# Antibody replacements against a Mycena hydrophobin

The target is a hydrophobin from Mycena: MFNSKALLASTLAALVSFTVASPAKPSPDAGTTVTACTGSFGTGCLPVSVSFGVCTNLNDALSGEVTSVNVPDGLICTFFEGFGCSDAHISLQQGTYDFRFTNPFFDKQAHSLNCSPQ

The starting antibody Fv, numbered sequentially along each chain, is: VH: DVQLVESGGGLVQPGGSRKLSCAASGFTFSSYRMHWVRQAPEKGLEWVAYINADGYVKYYADTVKGRFTISRDNPKNTLFLQMTSLRSEDTAMYYCARSLENSPSYRYVMDVWGAGTTVTVSS VL: DIQLTQSPASLAVSLGQRVTISCRASESVSGELGSGLQWYQQKPGQPPKLLIYAASNLQSGVPARFSGSGSGTDFSLNIHPVEEDDIAMYFCQQGFLRPATFGGGTKLEIK

A model of the two together, with the target as the first chain:
Amino acid sequence: MFNSKALLASTLAALVSFTVASPAKPSPDAGTTVTACTGSFGTGCLPVSVSFGVCTNLNDALSGEVTSVNVPDGLICTFFEGFGCSDAHISLQQGTYDFRFTNPFFDKQAHSLNCSPQ
Amino acid sequence: DVQLVESGGGLVQPGGSRKLSCAASGFTFSSYRMHWVRQAPEKGLEWVAYINADGYVKYYADTVKGRFTISRDNPKNTLFLQMTSLRSEDTAMYYCARSLENSPSYRYVMDVWGAGTTVTVSS
Amino acid sequence: DIQLTQSPASLAVSLGQRVTISCRASESVSGELGSGLQWYQQKPGQPPKLLIYAASNLQSGVPARFSGSGSGTDFSLNIHPVEEDDIAMYFCQQGFLRPATFGGGTKLEIK
Repeated sequence: MFNSKALLASTLAALVSFTVASPAKPSPDAGTTVTACTGSFGTGCLPVSVSFGVCTNLNDALSGEVTSVNVPDGLICTFFEGFGCSDAHISLQQGTYDFRFTNPFFDKQAHSLNCSPQ
Repeated sequence: DVQLVESGGGLVQPGGSRKLSCAASGFTFSSYRMHWVRQAPEKGLEWVAYINADGYVKYYADTVKGRFTISRDNPKNTLFLQMTSLRSEDTAMYYCARSLENSPSYRYVMDVWGAGTTVTVSS
Repeated sequence: DIQLTQSPASLAVSLGQRVTISCRASESVSGELGSGLQWYQQKPGQPPKLLIYAASNLQSGVPARFSGSGSGTDFSLNIHPVEEDDIAMYFCQQGFLRPATFGGGTKLEIK
């Protein structure tokens, strides 16, 4: 499993402060790439660009076809049966998952996802 | 009383089209996933199509993919199956069925079935 | 696709006896959240009626003389005691992986 730097959003809070460093908080448009595959790991994999806290519909190649996913370190991603993050769902922390073994009822069911930092 | 009532069956020539309807009553139709399942004379049951509660997620058996379209009109409590390019192999009793509840584990657990409507494709 | 093989194809028993119907799946239909294996009863001229879901859960309104068991690839429907009303076809069905598939059926008759 590869770590990604999903939270590369940087230290902009200090622009206004009187030399007091402020914590960099990811912007609402901060995001990363989640890997989704139509088969086991390495088979039929495509990058899925996500914005944190924003529902992302899977493209035609992945929609209803996802068998495995990699959720980057430091994230939790919820995968939904419906478009627009509707209907039944599962939430997955960082890691690599093959739905045929970990969540067989969800194999080839996902149509959208929503990811956030933990 | 939870009830599903199919209609729209009948005799059709090969290559023809037919639209089946399923009227639902006695439950909140818009909250349930729905299916079409068919049974040919003296043959087993075959799952045909699935539609989720809001109507945007649809799955089809390979035997009907590209020829059949499942749809629903939630305000009218009605499920549909549009069939085109019909073949003799499509001759069957067609049932509509609802899923037990909104859970991934129970997507294909069909707790209520209609009485069915017969489609006969003359050979 | 997951194929389901039922046995026996038919049987005749006396009232009050125990019936066991087997369903074998070509690959596992069980996971951490349970089994995707259902049982249906179908009487002549009627639609299928759900008896058992997720291998062993009795559907509301189904008599307690019906029970289901099994996991993985091997499942059973038990009827005890068998009553006149049980004359029917019985089908297993998996909904673990798409497409959902059905067994070939078992015909139960009473002597």

All structures and binding outcomes here are computed predictions, and none comes from an assay.

## Light p.Leu33Tyr

Of light p.Leu33Tyr and the reference (the best design so far, here the starting antibody), neither is predicted to bind better. Leucine and tyrosine in this CDR-L1 position both rest against target Phe105, so an aromatic ring appears to add nothing. Leucine stays.

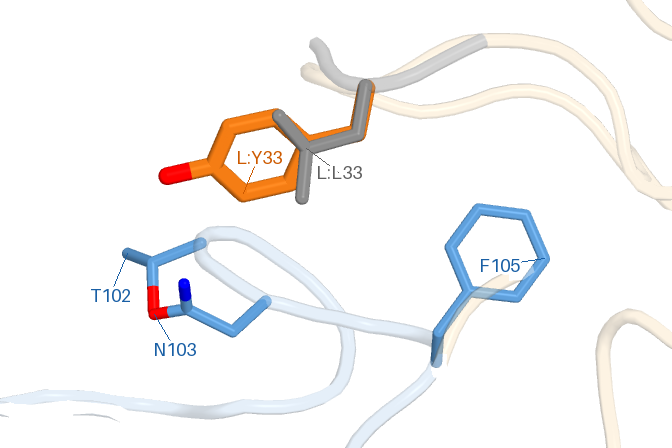
Light p.Leu33Tyr near target Thr102, Asn103 and Phe105, with the old side chain gray, the new one orange and the target blue. Only one of the repeated predictions is pictured each time, with dashes for its possible hydrogen bonds; a bond that most other predictions lack is treated as absent in the text.

## Heavy p.Val57Asn

With heavy p.Val57Asn in place, predicted binding falls. Valine in CDR-H2 lies against target Phe83 and His111. The variant cannot be placed reliably, but a polar amide plausibly suits these rings less than a compact hydrophobic group does. Valine stays.

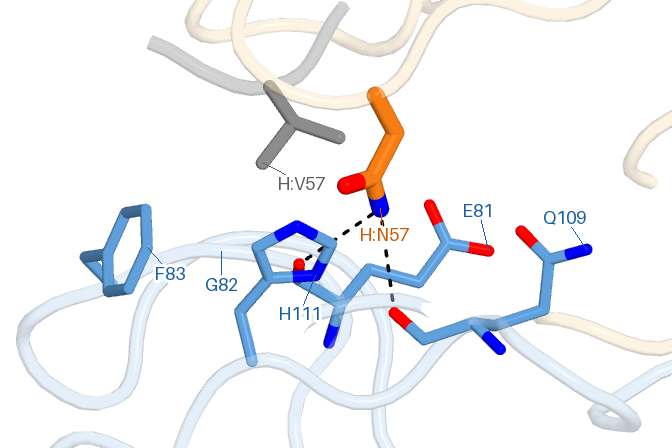
Heavy p.Val57Asn near target Phe83, Gln109 and His111.

## Heavy p.Asn52Gln

Set against the reference, heavy p.Asn52Gln is predicted to bind far worse. This CDR-H2 asparagine hydrogen-bonds to target Asp87. Glutamine carries the same amide one methylene farther out, which may spoil the geometry, although its modelled pose is too uncertain to tell. Asparagine stays.

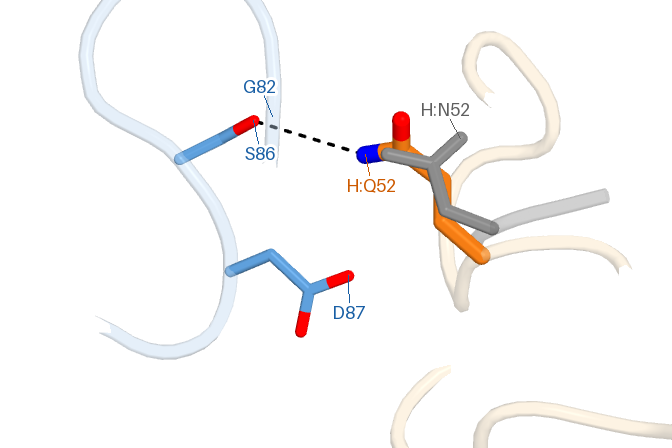
Heavy p.Asn52Gln near target Gly82, Ser86 and Asp87.

## Heavy p.Tyr56Arg

For heavy p.Tyr56Arg, the prediction is enhanced binding. Tyrosine in CDR-H2 only grazes target Phe83, whereas arginine lies against it and hydrogen-bonds to its backbone and to target Ser86. A flexible stem ending in hydrogen-bond donors seems suited to this partly aromatic, partly polar loop. This design becomes the reference.

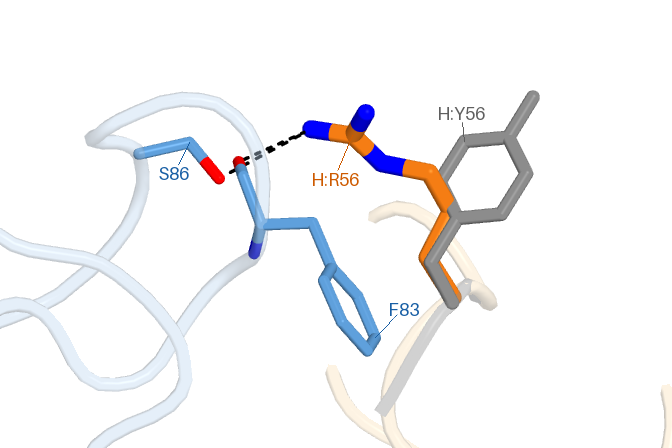
Heavy p.Tyr56Arg beside target Phe83 and Ser86.

## Heavy p.Ser105Ile

Following heavy p.Ser105Ile, the complex shows essentially unchanged predicted binding. Serine in CDR-H3 already touches target Phe105, and isoleucine does the same, so extra hydrophobic bulk seems to earn little here. Serine stays.

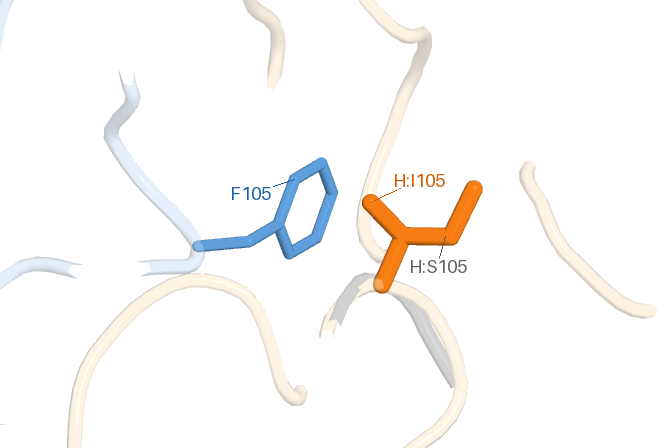
Heavy p.Ser105Ile beside target Phe105.

## Heavy p.Asp54Leu

The expected effect of heavy p.Asp54Leu is weaker binding. This CDR-H2 aspartate only brushes target Ser86, and the leucine design has no dependable pose, so the contacts do not explain the loss. Aspartate stays.

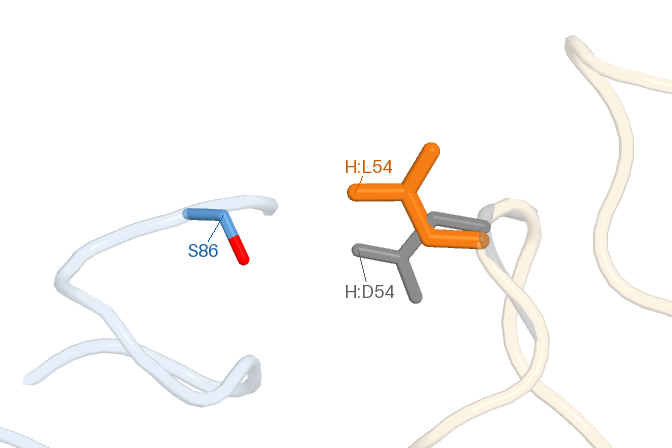
Heavy p.Asp54Leu near target Ser86.

## Heavy p.Tyr59Ser

Between heavy p.Tyr59Ser and the reference, neither emerges as the better predicted binder. Tyrosine in CDR-H2 hydrogen-bonds to target Gln109 and lies against it and target His111. Serine makes no consistent contact, and light Arg98 loses its bond to the backbone of target Lys108. These interactions may matter less than they appear to. Tyrosine stays.

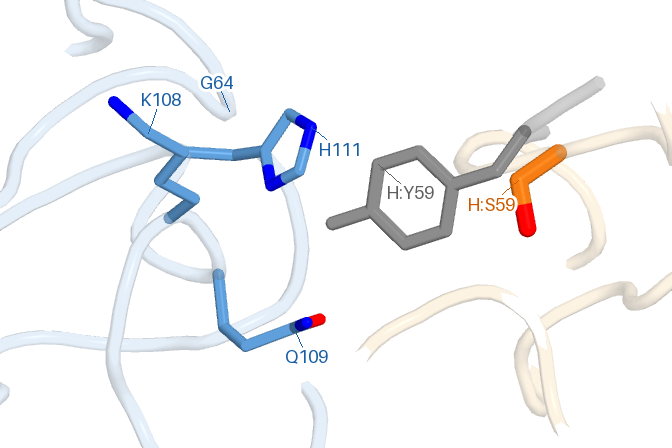
Heavy p.Tyr59Ser near target Gly64, Lys108, Gln109 and His111.

## Heavy p.Arg56Asn

With heavy p.Arg56Asn, computed binding drops. Asparagine keeps the packing and backbone hydrogen bond with target Phe83 but lacks arginine's bond to target Ser86. Heavy Asp54 now bonds to that serine, and heavy Arg33 gains a salt bridge to target Asp87, apparently without making up for arginine's reach or charge. Arginine stays.

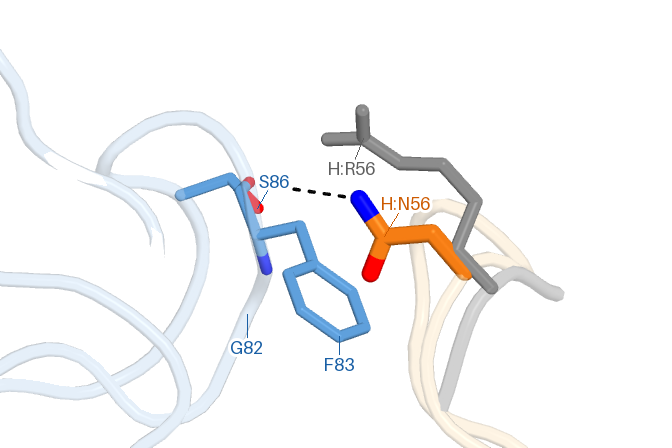
Heavy p.Arg56Asn beside target Gly82, Phe83 and Ser86.

## Heavy p.Arg56Ile

Compared with the reference, heavy p.Arg56Ile has greatly inferior predicted binding. Isoleucine's side chain cannot supply the hydrogen bonds that arginine makes to target Ser86 and the Phe83 backbone. That may contribute, though no trustworthy pose is available to support the idea. Arginine stays.

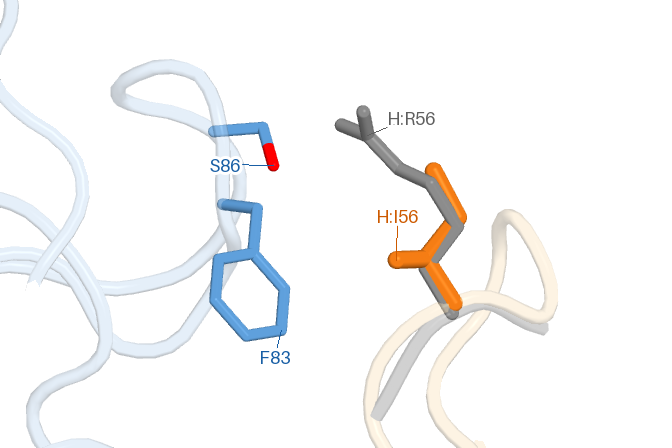
Heavy p.Arg56Ile near target Phe83 and Ser86.

## Heavy p.Arg33Ala

The prediction for heavy p.Arg33Ala is that it enhances binding. Arginine in CDR-H1 forms a salt bridge with target Glu81, while alanine has no lasting target contact. Elsewhere, light Glu32 gains contact with target Asn103 and Phe105. Removing a bulky charge, which is costly to strip of water, may let the antibody settle more favorably. This design becomes the reference.

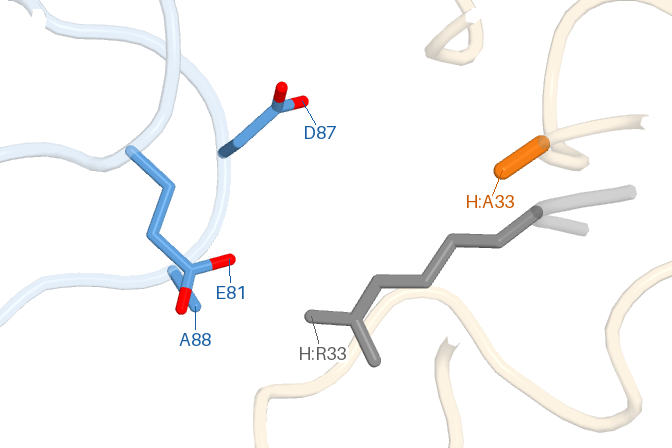
Heavy p.Arg33Ala near target Glu81, Asp87 and Ala88.

## Heavy p.Pro104Arg

Following heavy p.Pro104Arg, predicted binding is severely impaired. This CDR-H3 proline sits against target Ala88. The variant's placement is uncertain, but a long, charged side chain may crowd the site, and losing proline may loosen the loop. Proline stays.

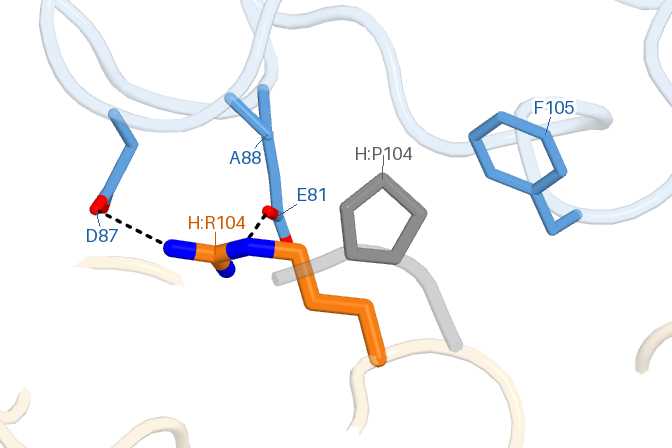
Heavy p.Pro104Arg near target Glu81, Asp87, Ala88 and Phe105.

## Light p.Glu32Ile

Light p.Glu32Ile is expected to make binding much weaker. Glutamate in CDR-L1 lies against target Asn103 and Phe105 and hydrogen-bonds to the Phe105 backbone. Isoleucine loses these contacts and merely skims target Thr102, suggesting that the position needs reach and a polar tip. Glutamate stays.

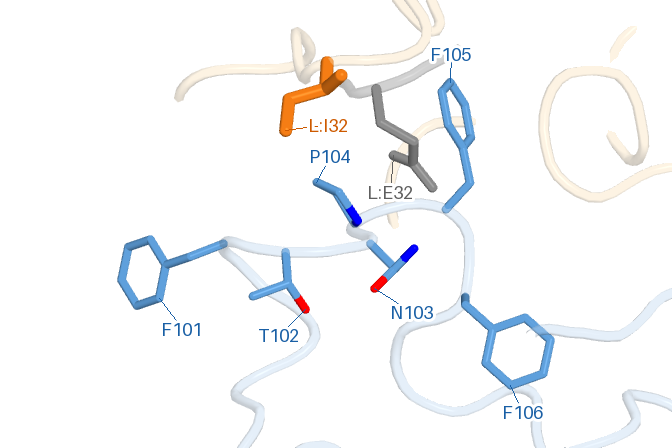
Light p.Glu32Ile beside target residues Phe101 to Phe106.

## Light p.Phe96Met

Of light p.Phe96Met and the reference, the better predicted binder is the variant. Both CDR-L3 side chains nestle against target Pro104 and Phe105. With methionine, light Leu97 also reaches target Pro104, while heavy Ser105 loses touch with target Phe105. A flexible hydrophobic chain may mold to this patch better than a rigid ring. This design becomes the reference.

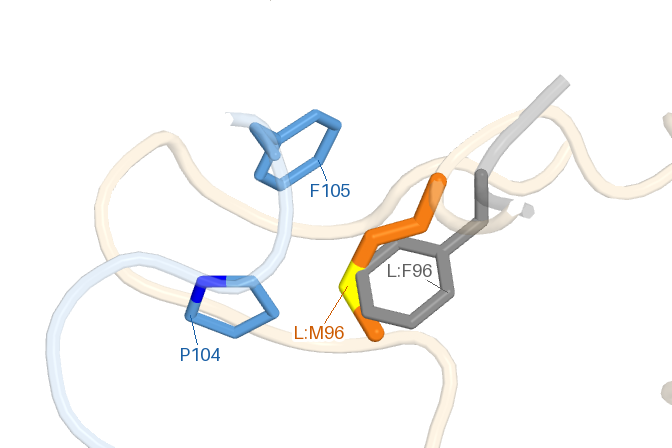
Light p.Phe96Met beside target Pro104 and Phe105.

## Heavy p.Arg56Tyr

With heavy p.Arg56Tyr restoring the original residue, predicted binding falls. In the present reference, arginine lies against target Phe83 without its earlier hydrogen bonds, and tyrosine makes the same contact. However, heavy Asp54 now sits close to the like-charged target Asp87. Arginine may therefore help partly by offsetting nearby negative charge, and it stays.

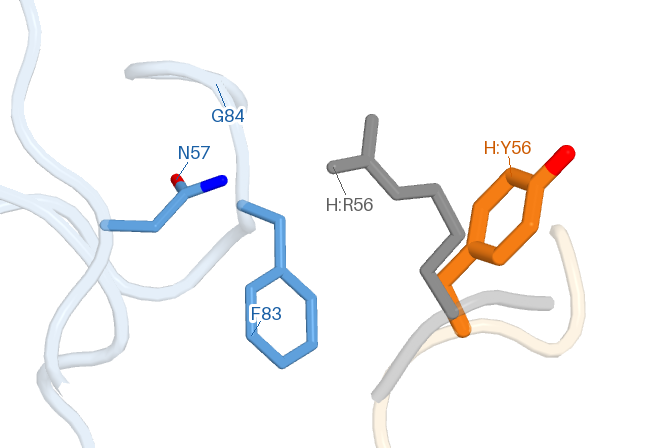
Heavy p.Arg56Tyr near target Asn57, Phe83 and Gly84.

## Heavy p.Arg56Leu

Set against the reference, heavy p.Arg56Leu is predicted to bind far less well. Leucine scarcely reaches target Phe83, heavy Asp54 again approaches target Asp87, and light Glu32 loses its bond to the target Phe105 backbone. Heavy Tyr59 gains a bond to the target Gln109 backbone and heavy Ser105 regains target Phe105, apparently without compensating. As with isoleucine, a purely aliphatic side chain seems a poor match. Arginine stays.

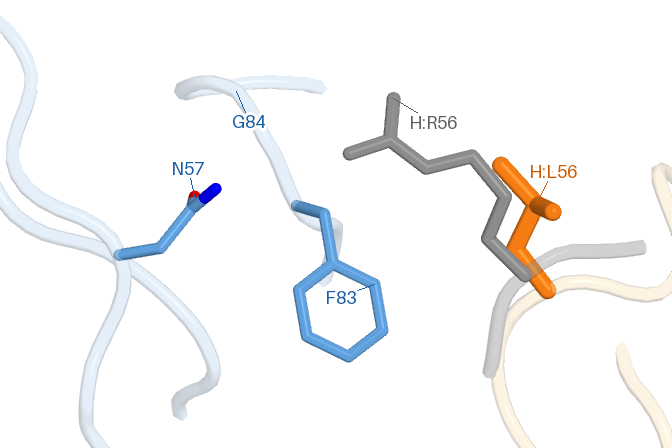
Heavy p.Arg56Leu near target Asn57, Phe83 and Gly84.

## Light p.Gly34Arg

For light p.Gly34Arg, the prediction is reduced binding. Glycine in CDR-L1 is only just in touch with target Phe105, whereas arginine presses against it, as heavy Pro104 now does too. Yet light Glu32 loses its contact with target Asn103 and its bond to the target Phe105 backbone, and heavy Tyr59 no longer rests against target Gln109. The added bulk probably displaces more useful contacts. Glycine stays.

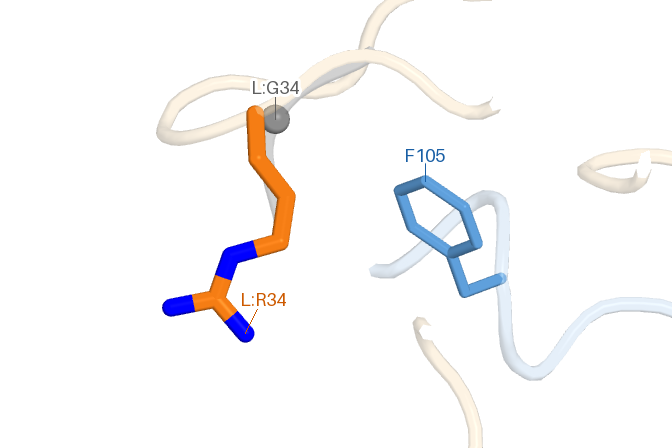
Light p.Gly34Arg beside target Phe105, with the old binder laid onto the new pose.

## The resulting antibody

The best design combines heavy p.Arg33Ala/p.Tyr56Arg with light p.Phe96Met. It is predicted to bind far better than the starting antibody, and its interface is modelled with confidence.

Its sequence is: VH: DVQLVESGGGLVQPGGSRKLSCAASGFTFSSYAMHWVRQAPEKGLEWVAYINADGRVKYYADTVKGRFTISRDNPKNTLFLQMTSLRSEDTAMYYCARSLENSPSYRYVMDVWGAGTTVTVSS VL: DIQLTQSPASLAVSLGQRVTISCRASESVSGELGSGLQWYQQKPGQPPKLLIYAASNLQSGVPARFSGSGSGTDFSLNIHPVEEDDIAMYFCQQGMLRPATFGGGTKLEIK

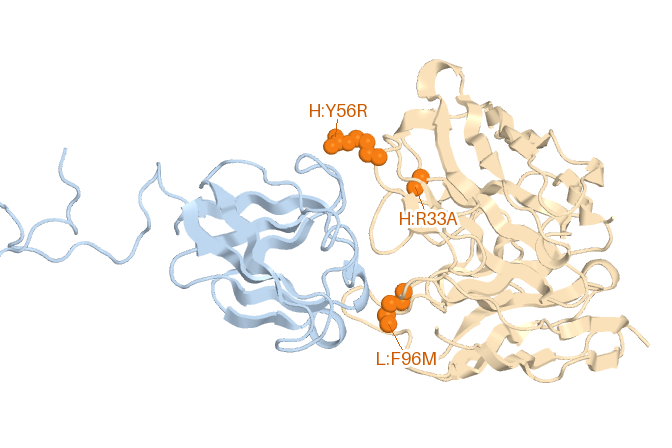
The whole final complex, with the target pale blue, the binder pale orange and the side chains that differ from the start as orange spheres.

## What this target wants

Around target Pro104 and Phe105, the predictions favor flexible hydrophobic contact from light Met96, supported by light Leu33 and Leu97. They also favor the long, polar light Glu32 and leaving light Gly34 small. Larger side chains at light 33 and heavy 105 bring no predicted gain.

Along target Phe83 to Ala88, they favor arginine at heavy 56, compact hydrophobic valine at heavy 57, the short amide of heavy Asn52, polar aspartate at heavy 54 and proline at heavy 104. At heavy 33, alanine is preferred to arginine despite the lost salt bridge.

Heavy Arg107 links target Glu81, Phe105 and Gln109, heavy Asn102 bonds to target Asp87, and light Arg98 bonds to the backbones of target Gly64 and Lys108. None is replaced here, so their importance is untested. Heavy Tyr59 can give way to serine with little predicted effect.

The predictions argue most strongly against isoleucine or leucine at heavy 56, isoleucine at light 32, a longer amide at heavy 52 and arginine at heavy 104.